User: The target is a fatty acid-binding protein from scallops (Pectinidae): MVEQFLNKWKADITSYSNFDEVMDAMQLEPMARQVFKEKAGTLEYQLDGDTWTALAGVEGLGVRKYVYKLGEEIEGIGLDGVPLKTTSILDGEALIENSTSQKTGIPITITRRVKGDILECTLLVDKKGVQMTYNMTKM

The starting design is a 69-residue minibinder: QKLSKDKLKLVKFVFRFMREAFFDDDDDDDDDDDEKLRRMVESTVKYLMSNGIPEEQARKVISELLKQQ

This is the structural model for those sequences.
Amino acid sequence: MVEQFLNKWKADITSYSNFDEVMDAMQLEPMARQVFKEKAGTLEYQLDGDTWTALAGVEGLGVRKYVYKLGEEIEGIGLDGVPLKTTSILDGEALIENSTSQKTGIPITITRRVKGDILECTLLVDKKGVQMTYNMTKM
Amino acid sequence: QKLSKDKLKLVKFVFRFMREAFFDDDDDDDDDDDEKLRRMVESTVKYLMSNGIPEEQARKVISELLKQQ
């Protein structure tokens, strides 16, 4: 069940829907928007017992390491340099990440589902009802 | 000679990203901070050059950012 997530994933930047609208809703800094639109995000999940590791990054820039348990809120620095509070849960086939920006207070939910070699992702800006979809491919 | 405002913003973004990647505070390895700093600077310069920013100007801005810490 969770084993299907335990891979290295690379965003297909051509698969983005609604990117600009979501960036506006999130109030992301202009340079972060440009980098995220032009460079593929990367994501690797590892699991040891009940401890998850997420290696999230941007192509060419490397990764940041996040270590957590499902249901546990952690504090971290997002890829745009902004502090976040994040909780991750598993709901059926979906891995769900709830994050709130400590700069803006804006909450987002990222839902990820594995379909073969594709990790299907939806990013919802919770209070504004604006969302984007994108795919990541298995590396 | 002078970086555009957009390129300066890119330098600042990449510098901040690399700093977080190299100076993870739960890192317990033997690398000293001076060597980590040198590797961070070189990685930042490499990335910026691949994005069309001249090496000399990248290093100048990075040096200024390091002073502001």
């Amino acid at each position: 069940m969770v084993e299907q997530f335990l891979n290295k994933w690379k965003a297909d930047i051509t698969s983005y829907s609604n990117f600009d609208e979501v960036m506006d809703a999130m109030q992301l800094e202009p340079m972060a928007r440009q980098v995220f639109k032009e460079k593929a995000g990367t994501l690797e999940y590892q699991l040891d017992g009940d401890t998850w590791t997420a290696l999230a990054g941007v192509e060419g820039l490397g990764v940041r390491k996040y270590v957590y348990k499902l249901g546990e809120e952690i504090e971290g620095i997002g890829l745009d340099g902004v502090p976040l509070k994040t909780t991750s849960i598993l709901d059926g086939e979906a891995l769900i990440e709830n994050s709130t920006s400590q700069k803006t207070g804006i909450p987002i939910t990222i839902t990820r589902r594995v379909k073969g070699d594709i990790l299907e992702c939806t990013l919802l800006v919770d209070k504004k009802g604006v969302q984007m979809t994108y795919n990541m491919t298995k590396m | 000679q002078k970086l555009s405002k957009d390129k300066l913003k890119l330098v600042k973004f990449v510098f901040r990203f690399m700093r977080e990647a190299f100076f993870d505070d739960d890192d317990d390895d033997d690398d000293d901070d001076d060597e980590k700093l040198r590797r961070m600077v070189e990685s930042t310069v490499k990335y910026l050059m691949s994005n069309g920013i001249p090496e000399e100007q990248a290093r100048k801005v990075i040096s200024e950012l390091l002073k502001q810490q």

Where do they meet?

Model: The site spans the target's helical residues M31, A32 and V35, a strand-and-loop stretch from V58 to R64, and loop residues L79 and D80. The binder's first helix presents L10, F13, V14, F17, M18 and E20, and its second adds Y47. All structures and effects here are computational predictions, judged at the interface, and none is measured. Each step is compared with the parent, the best design so far.

User: What do F13W and F17L do?

Model: The pair underperforms in silico. In the parent, F13 rests against target M31, A32, V35 and D80, and F17 against V58, L61, G62 and L79. The variant cannot be placed reliably, so enlarging one ring while removing the other may spoil the fit.

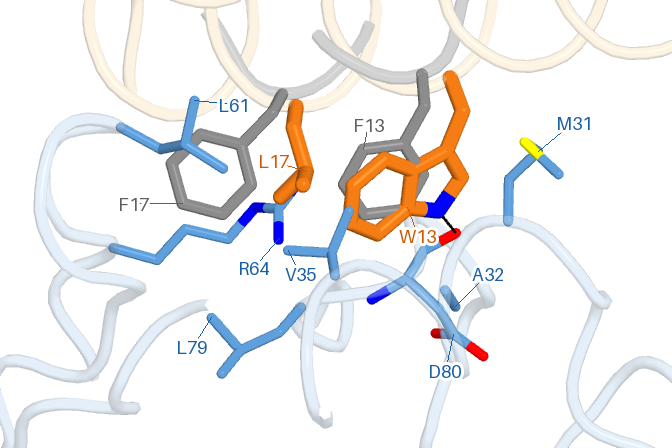
F13W and F17L near target M31, V35, L61 and L79, with old side chains gray, new ones orange and target residues blue. Dashes in these pictures mark polar contacts in a single prediction; only those that persist from model to model count as bonds in the text.

User: And L10Y with M18T?

Model: They are predicted to be harmful. L10 covers target M31, and M18 covers target L61. The new arrangement is uncertain, but both substitutions bring hydroxyl groups toward greasy partners, a possible cost.

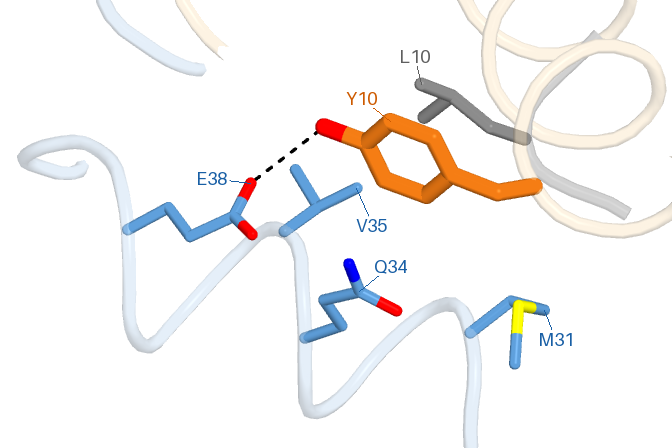
L10Y beside target M31, Q34 and V35.

User: What about F17R and E20R?

Model: These are predicted to weaken binding, and no dependable pose emerges. A charge replaces the ring in the hydrophobic patch, while the acid beside target R64 becomes another arginine. Either could be unwelcome.

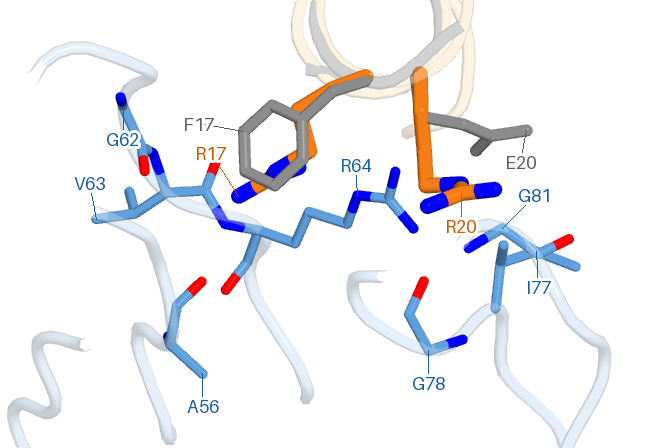
F17R and E20R, laid onto the parent's pose, near target G62, R64 and I77.

User: Suppose E20R comes with V14L.

Model: That also underperforms in silico. V14 normally leans on target L61, but the variant's contacts are unclear. Repulsion between R20 and target R64 could explain both E20R results, though that substitution never appears alone.

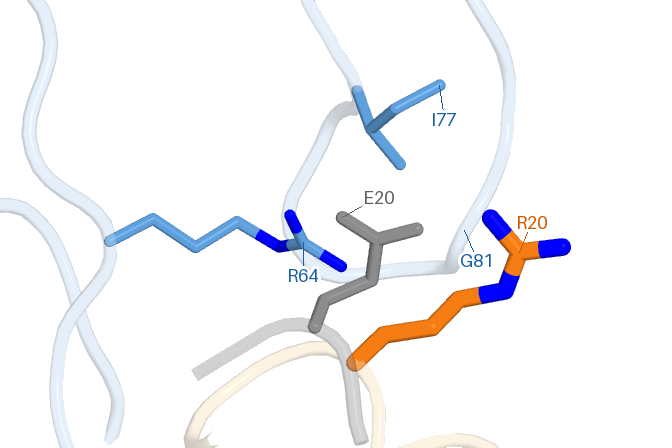
E20R near target R64 and I77.

User: How do R16L and E20D fare?

Model: They are predicted to be harmless, with no gain, so the parent stays. Binder position 16 only grazes target R64 either way. D20 forms a salt bridge with R64 where E20 simply lay against it, perhaps an even exchange.

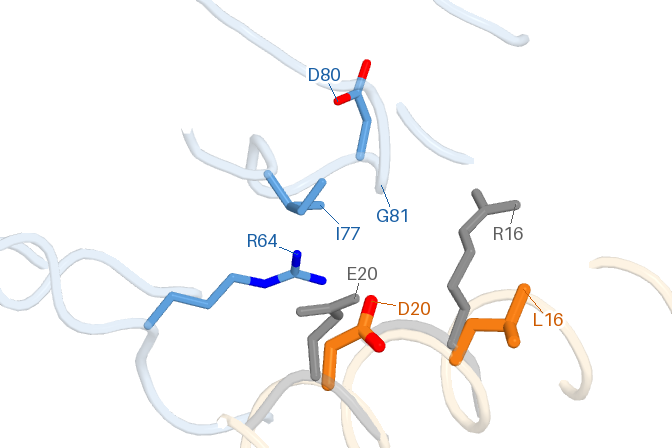
E20D and R16L near target R64, D80 and G81.

User: What happens with D6K and F17Y?

Model: This step is predicted to strengthen binding and becomes the parent. Y17 keeps a ring against target V58, L61 and L79, and adds hydrogen bonds to the backbone of V58 and G62. K6 only brushes target M31 and Q34. Tyrosine's blend of packing and polar bonding is the likelier explanation, although the substitutions are not separated.

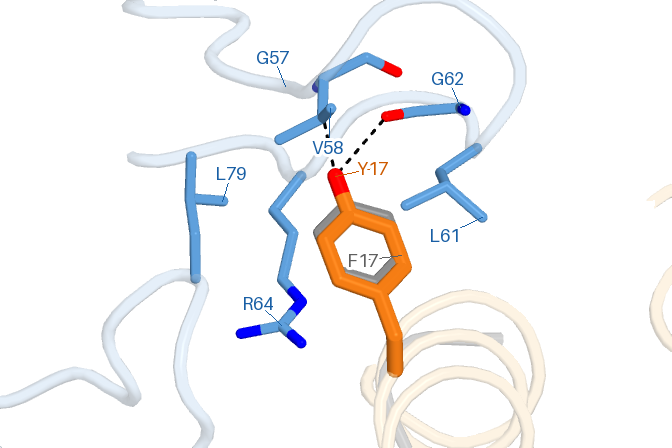
F17Y among target V58, L61, G62 and L79.

User: What about R16A with M18Y?

Model: The combination is predicted to be harmful. A16 skims target R64, where R16 has no lasting contact. Y18 retains the packing on target L61 and hydrogen-bonds to the G60 and L61 backbone, while binder K9 settles onto target M31. These apparent gains leave the result unexplained.

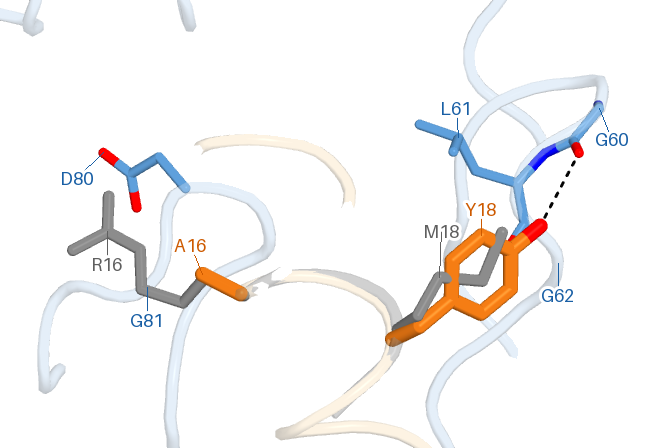
M18Y and R16A with target G60, L61, D80 and G81.

User: And F13Y with V14P?

Model: They underperform badly in silico, leaving no trustworthy pose. Proline probably disrupts the first helix where V14 meets target L61, and tyrosine brings a hydroxyl toward the nonpolar target M31, A32 and V35.

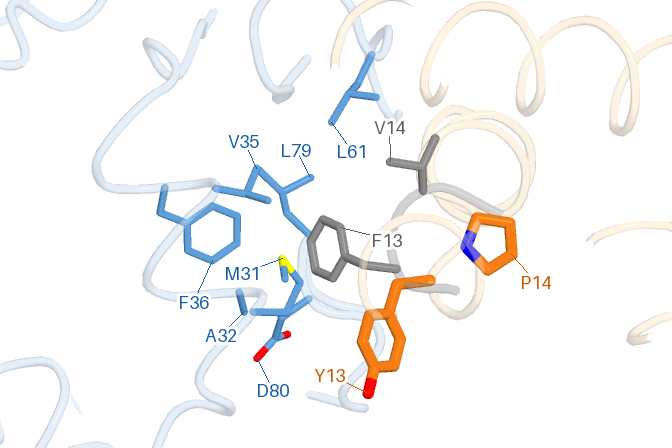
F13Y and V14P, laid onto the parent's pose, near target M31, V35 and L61.

User: What if F13Y is paired with K9Y?

Model: Binding is again predicted to weaken sharply, and the placement is unresolved. K9 only grazes target M31 in the parent. Suspicion falls on the shared F13Y, whose hydroxyl may lack room or a partner, but K9Y could contribute.

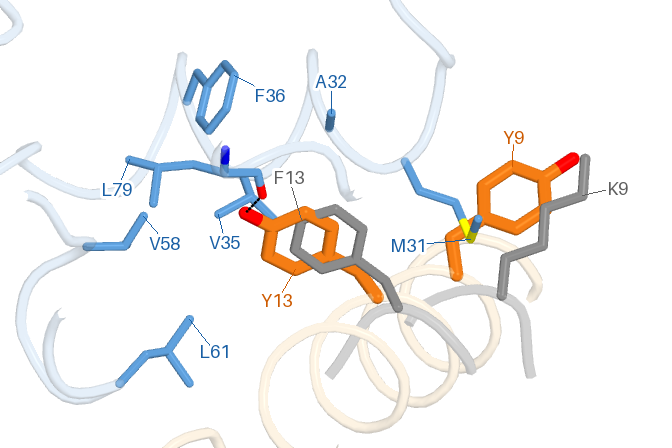
F13Y and K9Y near target M31, V35 and F36.

User: How about M18E and D25N?

Model: They outperform the parent in silico and are carried forward. E18 still lies against target L61 and adds a hydrogen bond to the G62 backbone. In the binder's loop, N25 bonds to target K65's backbone, where D25 had no steady contact. Binder Y17 and A21 close onto target G62, and D27 forms a salt bridge with K65, though V14 loosens from L61. Together they seem to secure this edge of the site.

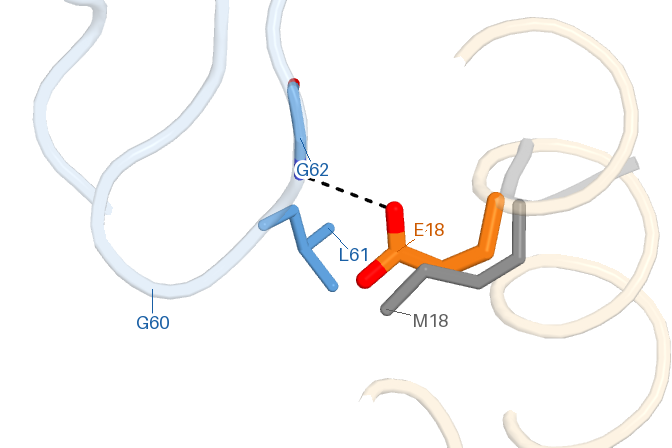
M18E beside target G60, L61 and G62.

User: What do K9E and Y47F do?

Model: They are predicted to be helpful, and both join the parent. E9 skims target M31 as K9 did, and F47 rests on target K39, G60 and L61 as Y47 did. The contacts don't explain the gain, though shedding a hydroxyl may suit that packing.

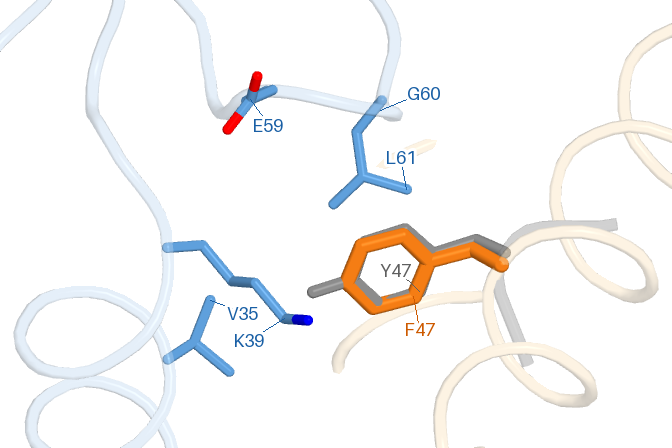
Y47F near target K39, G60 and L61.

User: And E9I with F47D?

Model: A large loss of binding is predicted. I9 packs against target M31 and Q34, but D47 keeps only L61 of the ring's partners. The pose shifts: binder K6 pairs with target E38 and F13 reaches F36 and L61, while L10 leaves M31 and Y17 loses V58. The ring at 47 may help hold the binder in register.

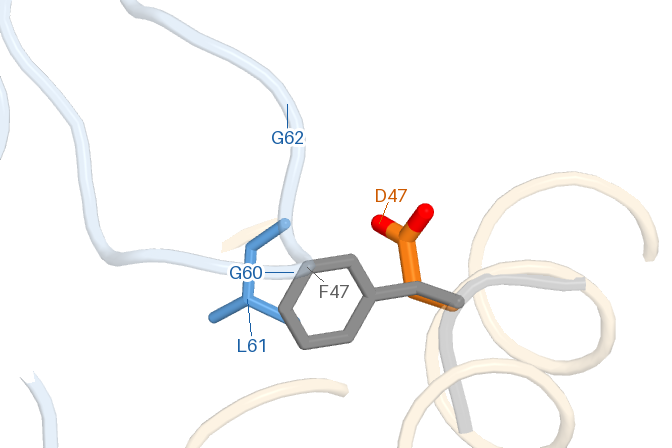
F47D near target G60, L61 and G62, with the old binder laid onto the new pose.

User: What about R19Y and N51E?

Model: The predicted effect is neutral, so neither is kept. Binder position 19 stays clear of the target. E51 turns N51's hydrogen bond with target K39 into a salt bridge, but sits near the like-charged target E38, and binder E20 slips off R64. These changes may cancel.

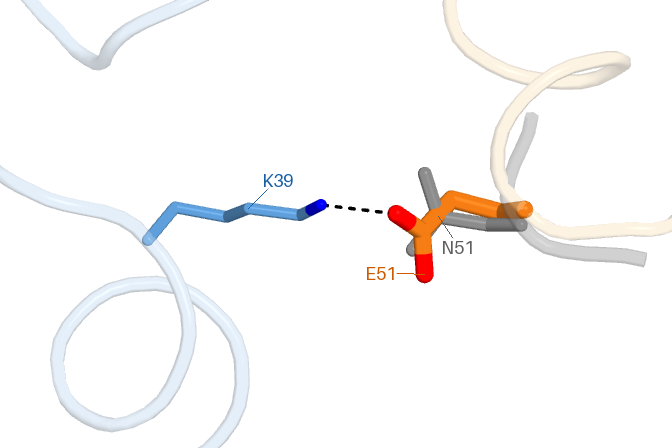
N51E beside target K39.

User: How do L10A and A21I compare?

Model: They underperform by a wide margin in silico. A10 still touches target M31, with less side chain to bury. I21 extends beyond target G62 to V63 and R64, and binder E20 loses R64. Thinner packing at 10 or crowding at 21 could be responsible.

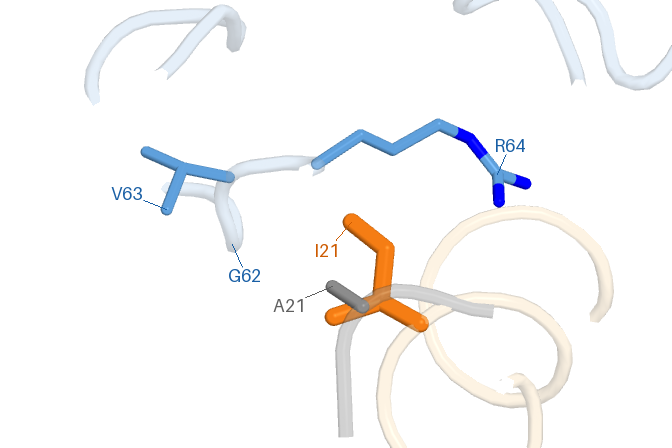
A21I against target G62, V63 and R64.

User: And F13M with E20D?

Model: This pair is predicted to be very harmful. M13 keeps target M31, A32 and V35 but misses D80, while D20 forms a salt bridge with R64. Binder K6 gains target M31 and Y17 gains R64, but N51 loses K39. Since an earlier parent tolerates E20D alongside R16L, losing the flat, rigid ring at 13 is the likelier cause.

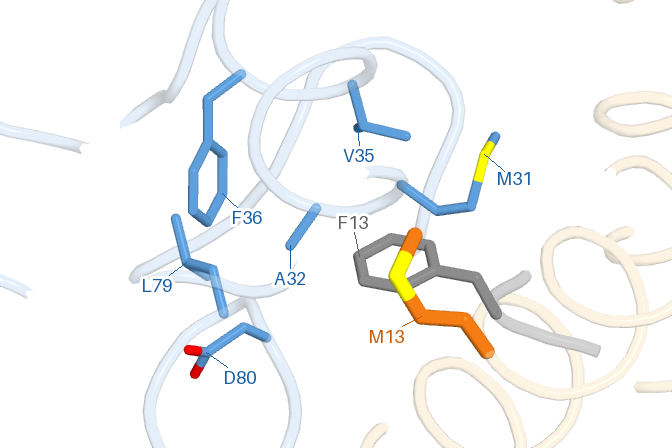
F13M among target M31, A32, V35 and D80.

User: What about E9D and V14I?

Model: They are predicted to be harmless but no better, and the parent stands. D9, like E9, hardly reaches target M31. I14 firms up contact with target L61, to no evident benefit.

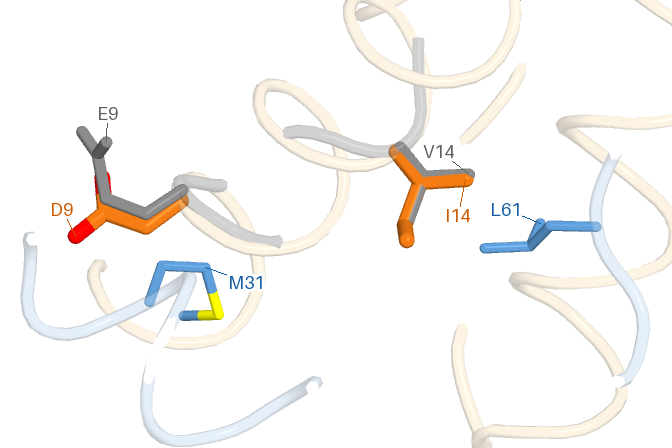
V14I and E9D near target L61 and M31.

User: Which design comes out best, and what does this target want?

Model: The best carries D6K, K9E, F17Y, M18E, D25N and Y47F. It far outperforms the start in silico, with a confidently modelled interface: QKLSKKKLELVKFVFRYEREAFFDNDDDDDDDDDEKLRRMVESTVKFLMSNGIPEEQARKVISELLKQQ

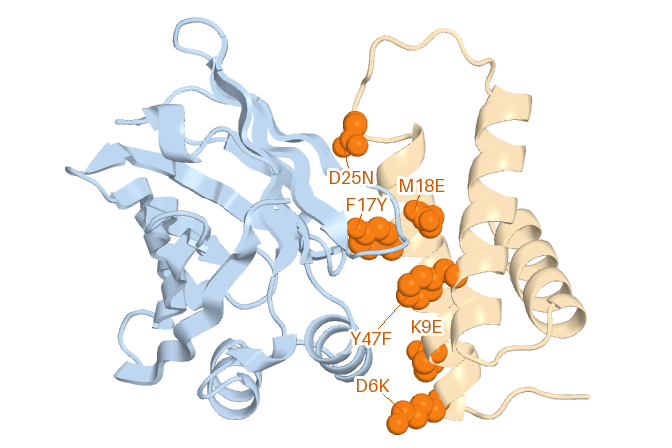
The whole final complex, with the target pale blue, the binder pale orange and side chains that differ from the start as orange spheres.

The predictions favor a hydrophobic core bordered by hydrogen bonds to the target's backbone. On the binder, that means leucine at 10 and phenylalanine at 13 against the target's M31 helix, tyrosine at 17 bonding to target V58 and G62, and phenylalanine at 47 over target K39, G60 and L61. Around these, they favor E18 and a small residue at 21 by target G62, an acid at 20 by R64, N25 along the V63 to K65 backbone, and a polar partner for K39 at 51.

They disfavor replacing F13, removing the rings at 17 or 47, proline in the first helix, arginine at 20, and shrinking 10 while enlarging 21. Because substitutions come in pairs, each single-position preference is an inference, and extra contacts alone do not guarantee a better prediction.